The target is a nuclear transport factor 2 family protein from Bacillales.

Target sequence: MNKSEAQQFLSNMYQDIVSEMNTEKIADYFSEDYVQVTDGSHIDLVQFKDHIRTLKNVARTITVSPFHEFLFDERLESAAVRYTVKVVKKNGDRGRIDIIAIFKMNGFKIVQCHELSHASEGTKGIEELAKISEAAIEKASSREEKAFSQD

Starting binder: SFEEYMERRFASLSPDERDFARRIMHLIADFLFAEGPTPEAYEKLEEAFDLVLEILSEEEAAR

Backbone model:
């Protein structure tokens, strides 16, 4: 893919997956081998689908801005994008987060993603909702959460 | 310096990977320090080095 195709592909992915929370389209953008490591936890495609389902339960709207910055290297099949996400939760909480995301791709499939957020505006927990690299709220880690709650 | 630090942190990358990594880090630094230097900005810059290394590294081919 060239830079223009990569930009359109990633823009379409954010609209379909993040803004519209459409789990049916995850396979259109993400490789079956997609794995992300966050703080020692591995997030695979199944867990990513669970994350989006959690967003549907918590978020009223998620709006992803046009890309403010876009870097792409055809040889490395890698992109860096900067954008703003606005979240409105069903409970009325609101937030805005600036994000840089780094993608490794293979053809028209995302293989890895890492995100860095900055300049949060709003309540706690908005970063976890806005980032595709974060674990799902009602995720497999709920068992671990109970164990940690025991002093 | 920032250029010298990038050279050390990305020493394991190929020349092409390192060149793109430097472009990404300039973007990230501009992003993090847009409102001036803060302890949080420096902490996230360090995190950014780790993330860029991981995603651009060819470690997937190593066993």
């Amino acid at each position: 893919m060239n830079k223009s195709e990569a930009q359109q592909f990633l823009s379409n992915m954010y609209q379909d997956i993040v803004s519209e929370m459409n789990t049916e389209k995850i396979a259109d953008y993400f490789s079956e081998d997609y794995v992300q490591v966050t703080d020692g936890s591995h997030i695979d495609l199944v867990q990513f689908k669970d994350h989006i389902r959690t967003l549907k339960n918590v978020a009223r709207t998620i709006t992803v801005s046009p890309f403010h910055e876009f870097l792409f290297d055809e040889r490395l099949e890698s992109a860096a994008v900067r954008y703003t996400v606005k979240v409105v939760k069903k409970n009325g909480d609101r937030g805005r987060i600036d994000i840089i995301a780094i993608f490794k791709m293979n053809g028209f499939k995302i293989v890895q993603c890492h995100e860095l957020s900055h300049a949060s505006e709003g309540t706690k927990g908005i970063e976890e909702l806005a980032k595709i690299s974060e674990a799902a709220i009602e995720k497999a880690s709920s068992r671990e959460e109970k164990a940690f709650s025991q002093d | 310096s920032f250029e010298e630090y990038m050279e050390r942190r990305f020493a394991s990358l190929s020349p092409d990977e390192r060149d793109f990594a430097r472009r990404i880090m300039h973007l990230i630094a501009d992003f993090l320090f847009a409102e001036g230097p803060t302890p949080e900005a420096y902490e996230k810059l360090e995190e950014a080095f780790d993330l860029v290394l991981e995603i651009l590294s060819e470690e997937e081919a190593a066993r």

All structures and binding effects here are computed rather than measured, and they may be mistaken.

## Round 1: D16N/L32R/E47K/A48K

Binder Asp16, in helix 2, forms a salt bridge with target Arg75, and Leu32 rests on target His118. In helix 3, Glu47 packs against target Leu116, which Ala48 grazes. The four swaps together are expected to hurt badly. Asn16 gives up the salt bridge, Arg32 only skims the target, and Lys47 loses contact. Lys48 hydrogen-bonds to the backbone of Leu116, but binder Ile28 comes away from target Ile100. The lost packing and charge pairing probably both matter.

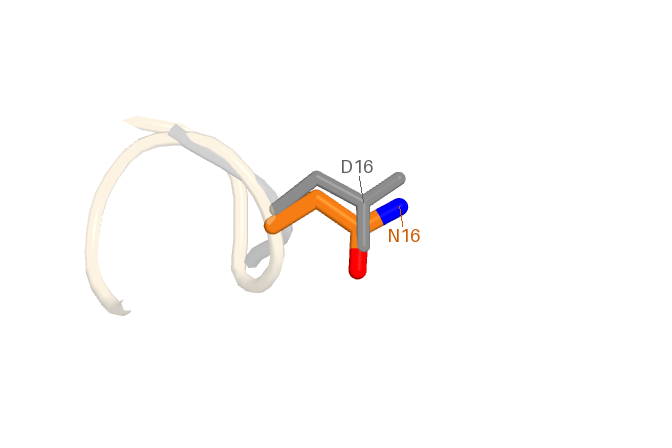
D16N, with the old binder laid onto the new pose; old side chains are gray, new ones orange and target residues blue, though none is near enough to draw here. These views use one predicted model apiece and draw its polar contacts as dashes; the description keeps to bonds found in a majority of the models.

## Round 2: E59A

Binder Glu59, late in helix 3, has no lasting contact with the target. Trimming it to alanine is computed to be neutral, and the starting design remains the current lead. Ala59 just brushes target Lys104, so little seems to be gained or lost.

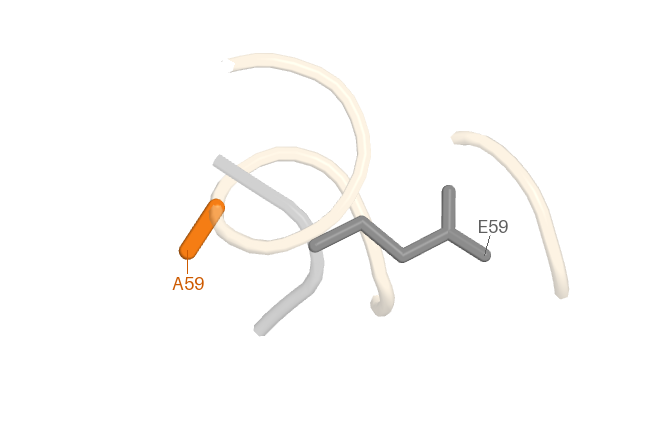
E59A, with no target residue near enough to draw.

## Round 3: F31S/K44S

Binder Phe31, in helix 2, lies against target Arg82, Asp98, Ile99, Ile100, Ser117 and His118, while Lys44 hydrogen-bonds to the backbone of Ser117. The pair is computed to be highly unfavorable. No reliable complex emerges. Serine is too short to take over either role, and losing the broad aromatic surface is the likelier cause.

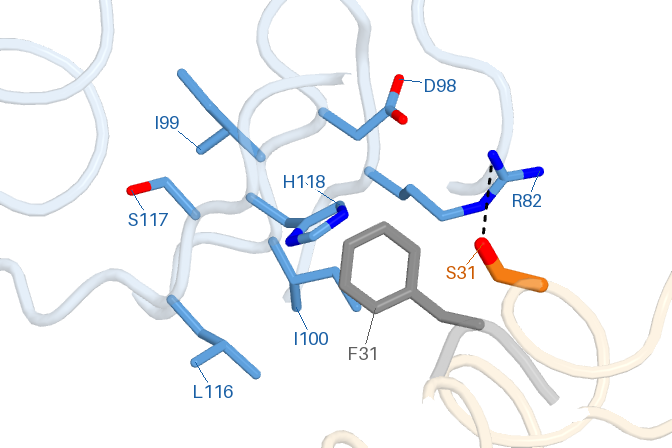
F31S beside target Arg82, Asp98, Ile100 and His118.

## Round 4: L27I/F31Y/K44L/E54D

Binder positions 31 and 44 change again, along with Leu27, which lies on target Glu69 and Leu71, and Glu54, which grazes target Val37, Gln112 and His114. This set is expected to hurt severely. The binder can no longer be placed with confidence. Even modest changes in branching or an added hydroxyl may disturb the fit of helix 2, but no single swap can be blamed.

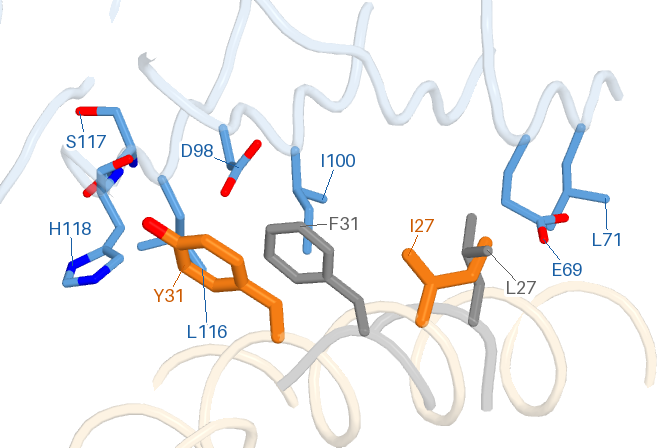
F31Y and L27I near target Glu69, Leu71, Ile100 and His118.

## Round 5: E17D/I55L

Binder Glu17 rests on target Leu76. Ile55, in helix 3, packs against target Ile102, Phe103, Lys104, Gln112 and His114. The result is computed to be unfavorable. Asp17 forms a salt bridge with Arg75 but sits near the like charge of target Asp73, and Leu55 holds only Ile102 and His114. Binder Lys44 also loses its hydrogen bond. Repulsion and thinner packing plausibly outweigh the new bridge.

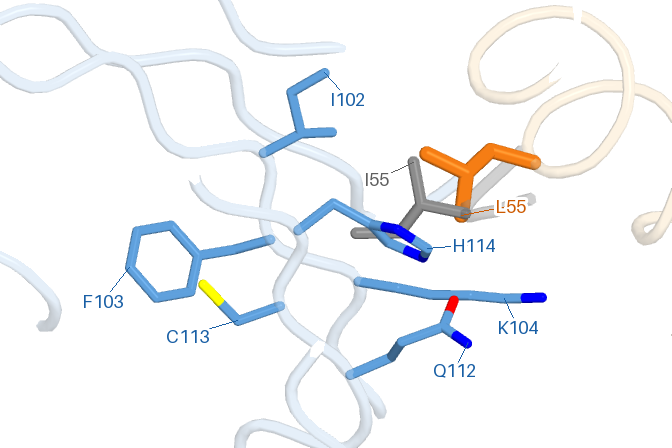
I55L beside target Ile102, Phe103, Lys104, Gln112 and His114.

## Round 6: F20L/I24F

Binder Phe20 covers target Leu71, Phe72, Asp73, Leu76 and Ser78, and Ile24, one turn along helix 2, sits on target Ala80. Moving the aromatic ring from 20 to 24 is expected to hurt greatly. The binding mode becomes uncertain. Leucine may underfill the first site, while phenylalanine may crowd the second.

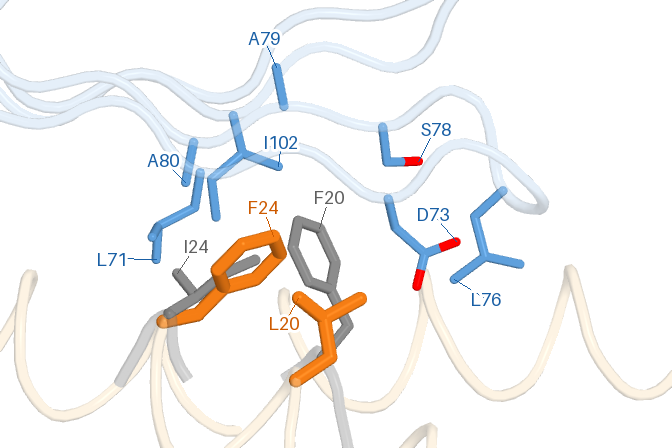
F20L and I24F near target Leu71, Asp73, Leu76, Ser78 and Ala80.

## Round 7: F31I

Binder Phe31, spread between target Ile100 and His118, now changes alone. Isoleucine is computed to be strongly unfavorable. It yields no dependable pose. Because the swap is isolated and stays hydrophobic, the site appears to need the reach and flat shape of the ring.

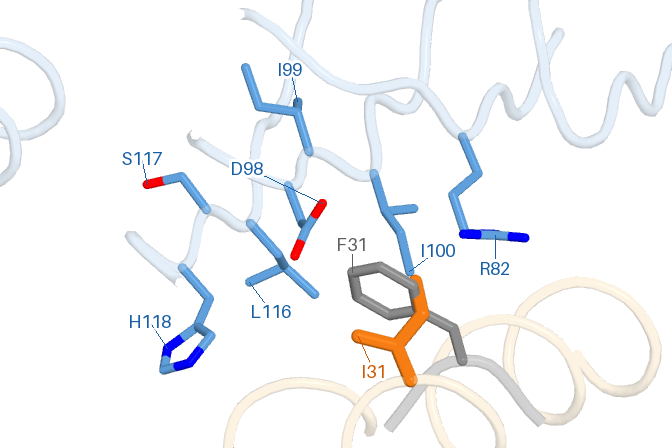
F31I beside target Arg82, Asp98, Ile100 and His118.

## Round 8: F20V/E60R

Binder Phe20 sits on the target patch around Leu71, whereas Glu60, near the end of helix 3, makes no regular contact. These swaps are expected to hurt a great deal. No convincing arrangement of the chains remains. Valine covers far less surface than phenylalanine and is the main suspect, though the charge reversal could contribute.

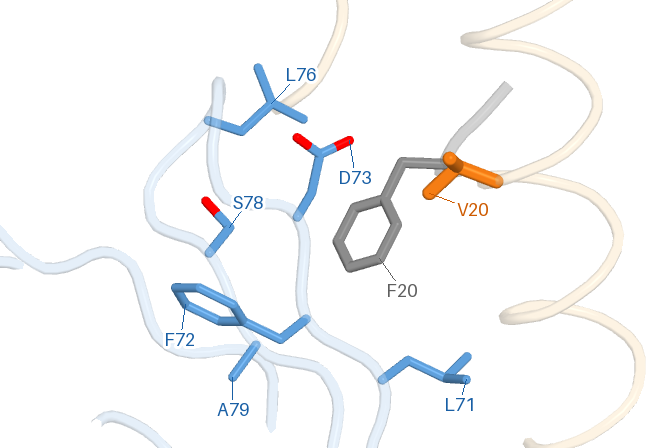
F20V beside target Leu71, Phe72, Asp73, Leu76 and Ser78.

## Round 9: E17W/I24Y/F31V/K44T

Binder Glu17 and Ile24, on target Leu76 and Ala80, become large aromatics. Phe31 and Lys44, which both reach target Ser117, become small branched residues. The combination is computed to be very unfavorable. Its pose is too uncertain to read contacts from. Given round 7, losing the Phe31 ring could be enough to explain this.

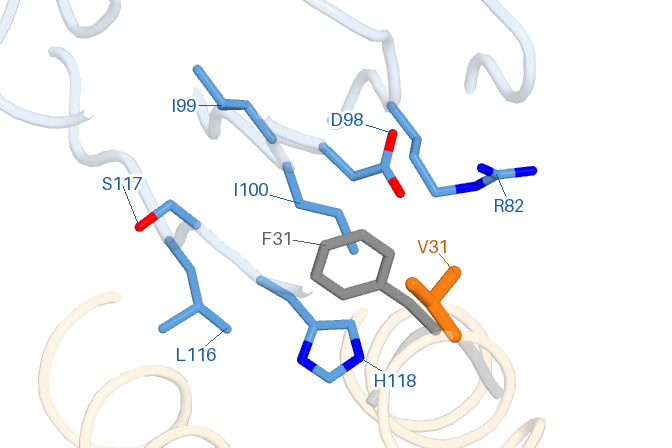
F31V, laid onto the earlier design's pose, near target Arg82, Asp98, Ile100 and His118.

## Round 10: E17T/R63L

Binder Glu17 touches target Leu76, and the terminal Arg63 has no stable partner. This pair is expected to help, and it becomes the current lead. Thr17 hydrogen-bonds to target Arg75, and Leu63 packs against the same residue. Leucine likely suits the hydrocarbon stem of Arg75 better than another positive charge does, though the two swaps are not tested separately.

Elsewhere, binder Leu27 reaches target Ile100 and Glu59 forms a salt bridge with target Lys104. Binder Asp16 loses its bridge, and Phe31 slips off target Ile99 and His118.

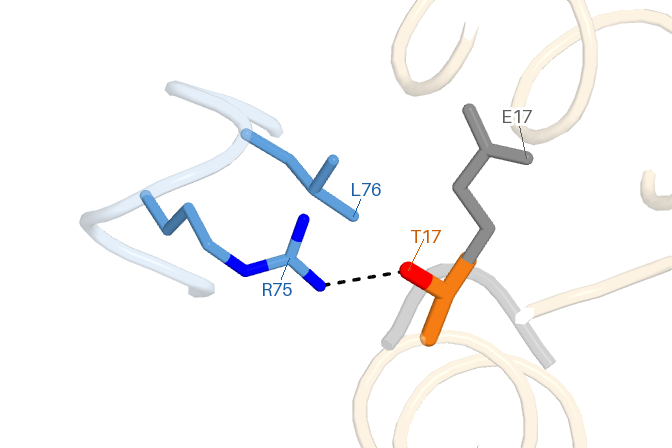
E17T beside target Arg75 and Leu76.

## Round 11: F20M/F31L

In the current lead, binder Phe20 still covers the target's Leu71 patch, and Phe31 lies on target Arg82, Asp98 and Ile100. Replacing both rings is expected to hurt heavily. A trustworthy complex is no longer found, again suggesting that aliphatic side chains cannot stand in for these rings.

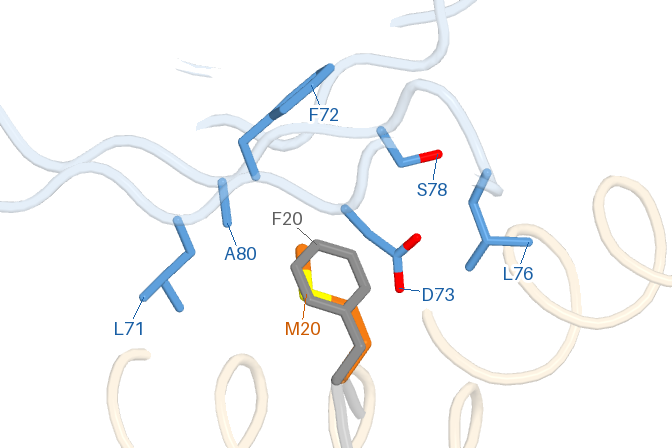
F20M beside target Leu71, Phe72, Asp73, Leu76 and Ser78.

## Round 12: E35L/E59T

Binder Glu35, in the loop after helix 2, has no consistent contact, while Glu59 pairs with target Lys104. The change is computed to be about neutral and is not kept. Leu35 settles on target His118 and Thr59 on target Leu76. This new packing may simply offset the lost salt bridge.

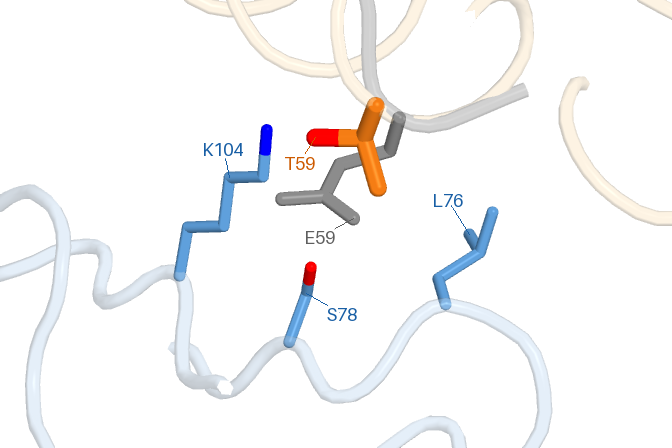
E59T near target Leu76, Ser78 and Lys104.

## Round 13: T17F/R23M/V52W/E59V

Binder Thr17 hydrogen-bonds to target Arg75, and Arg23 lies on target Leu71, near the like charge of target Lys3. Val52 grazes target Ile102, and Glu59 bridges to Lys104. Making all four more hydrophobic is computed to be deeply unfavorable. The model offers no credible pose. Polar bonds are removed and tryptophan may be too bulky at 52, but the causes cannot be separated.

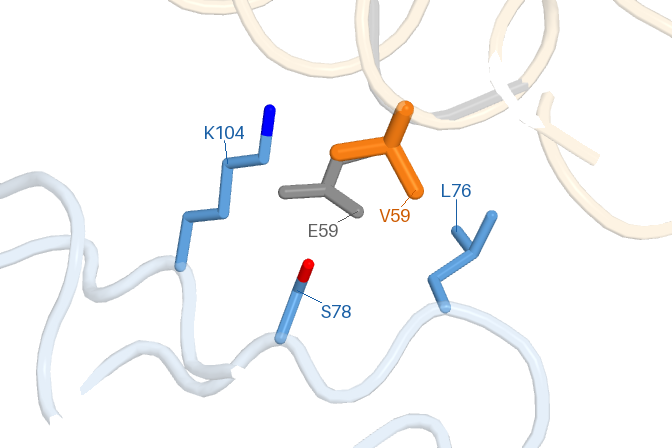
E59V, laid onto the earlier design's pose, near target Leu76, Ser78 and Lys104.

## Round 14: E59A

The swap from round 2 returns, but binder Glu59 now packs against target Lys104 and forms a salt bridge with it. Here alanine is computed to be favorable, and it joins E17T/R63L in the current lead. Ala59 packs against both Leu76 and Lys104 of the target. Binder Phe31 regains Ile99 and His118, and Lys44 recovers its hydrogen bond, although Leu27 leaves Ile100.

A small side chain may let helix 3 seat better than glutamate or threonine does. Since the same swap was neutral earlier, the benefit seems to depend on the round 10 changes.

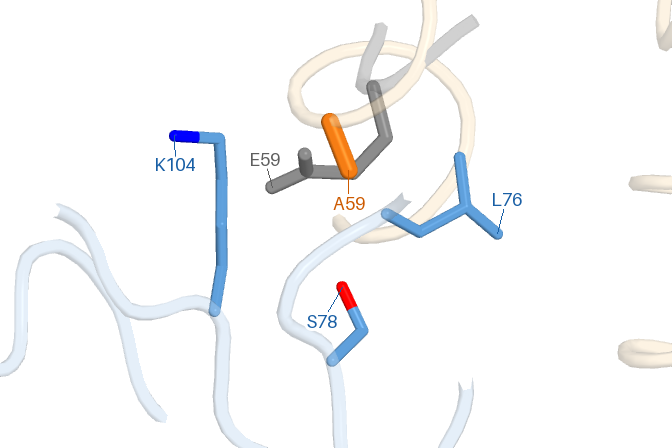
E59A near target Leu76, Ser78 and Lys104.

## Round 15: E35K/E47Q

Binder Glu35 now skims target His118, and Glu47 rests on target Leu116. These swaps are expected to make little difference and are not carried forward. Lys35 has no firm contact, and Gln47 only brushes target Asp39. Binder Ile24 and Leu27 gain some packing while Phe31 loses Ile99. Neither acidic residue appears essential.

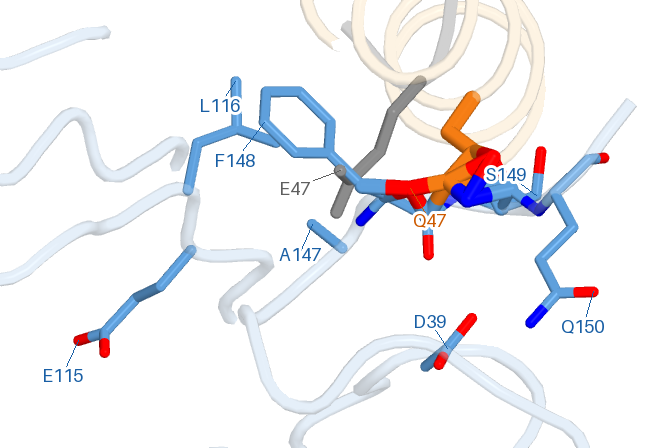
E47Q near target Asp39, Glu115 and Leu116.

## Round 16: F20L/L27F

Binder Phe20 lies on target Leu71, Phe72, Asp73 and Ser78, and Leu27 on target Glu69 and Leu71. Exchanging the two side chains is expected to hurt substantially. Leu20 keeps only Leu71 and Asp73, while Phe27 finds no new partners. Binder Leu63 gains target Leu76, but Ile55 loses target Phe103 and Lys104. A ring at 27 apparently cannot make up for one missing at 20.

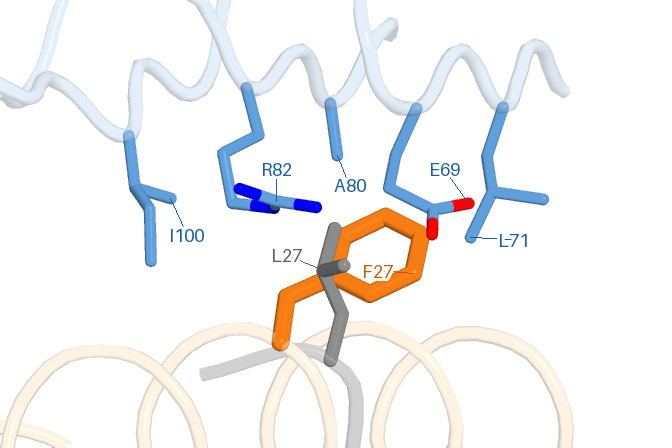
L27F beside target Glu69, Leu71, Arg82 and Ile100.

## Round 17: A29R/Y42E/E46D/L56F

Binder Ala29, Tyr42 and Glu46 have no persistent target contacts, and Leu56, in helix 3, only grazes target Leu76 and Ser78. The set is computed to be favorable, and all four swaps enter the current lead. Phe56 packs against Leu76 and Ser78, while the other three stay off the target. Binder Phe31 trades target Arg82 for Leu116, and Lys44 and Glu47 lose their contacts. The larger ring filling a gap is the simplest explanation, but indirect effects of the other swaps remain possible.

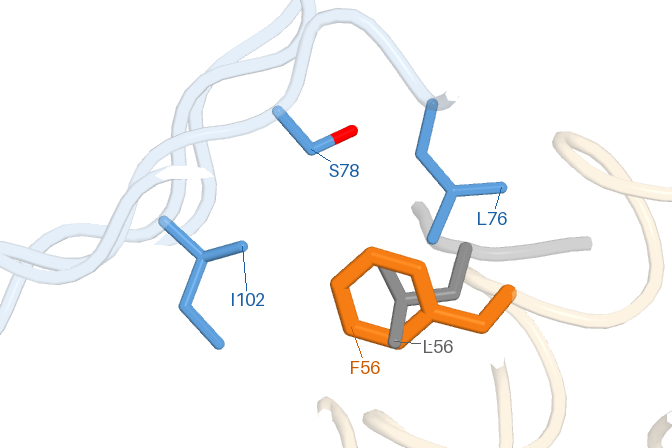
L56F beside target Leu76, Ser78 and Ile102.

## Round 18: T17S/F31Y/E35Q/L63V

Binder Thr17 hydrogen-bonds to target Arg75 and touches Leu76, and Leu63 also leans on Arg75. Phe31 spans target Asp98 to Ile100 and Leu116 to His118, while Glu35 is free. This group is expected to hurt sharply. Ser17 loses the hydrogen bond, Val63 loses contact, and Gln35 stays unengaged. Tyr31 gains Arg82 but leaves Ile99, Leu116 and Ser117. Binder Ile28 and Phe56 also shed packing. The interface seems to loosen at both ends, despite a restored salt bridge from binder Asp16 to Arg75.

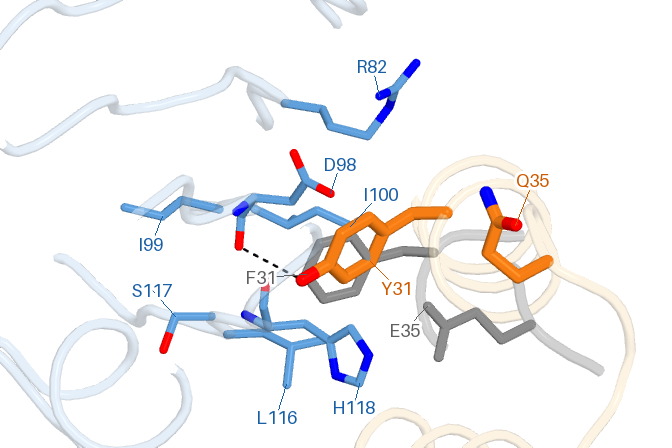
F31Y and E35Q near target Arg82, Asp98, Ile100 and His118.

## What the target wants

The best design overall comes from round 17 and carries E17T/A29R/Y42E/E46D/L56F/E59A/R63L. It is predicted to be far better than the start, with a confidently modelled interface.

Final binder: SFEEYMERRFASLSPDTRDFARRIMHLIRDFLFAEGPTPEAEEKLDEAFDLVLEIFSEAEAAL

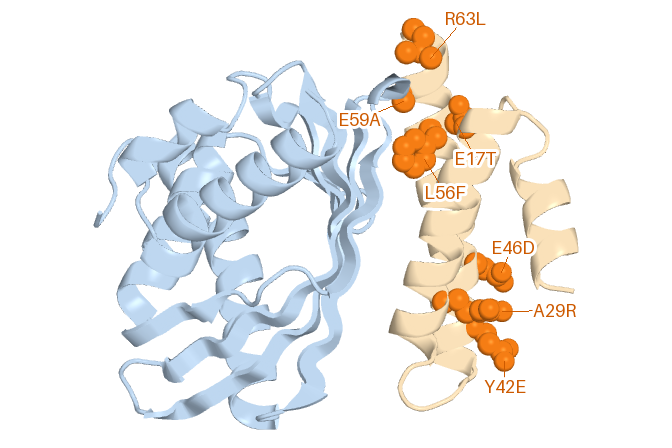
The final complex, with the target pale blue, the binder pale orange and side chains that differ from the start as orange spheres.

The predictions favor two phenylalanines on binder helix 2: Phe20 on target Leu71, Phe72, Asp73 and Ser78, and Phe31 across the target strands bearing Ile100 and Leu116. Every variant replacing either is computed to be much worse, though only F31I is tested alone. Between them, the aliphatic Ile24, Leu27 and Ile28 cover target Ala80, Leu71, Ile100 and Leu116.

On helix 3, the favored design places Leu51 and Ile55 against target His114 and Ile102, a ring at 56 against Leu76 and Ser78, and a small alanine at 59. Target Arg75 is best met by a neutral hydrogen-bonding threonine at binder position 17 and a leucine at 63.

The predictions argue against replacing either helix 2 ring and, more tentatively, against aromatics at binder positions 24 and 27 or an aspartate at 17 close to target Asp73. Salt bridges appear less valuable here than well-fitted packing, and binder positions 35 and 47 look comparatively tolerant of change.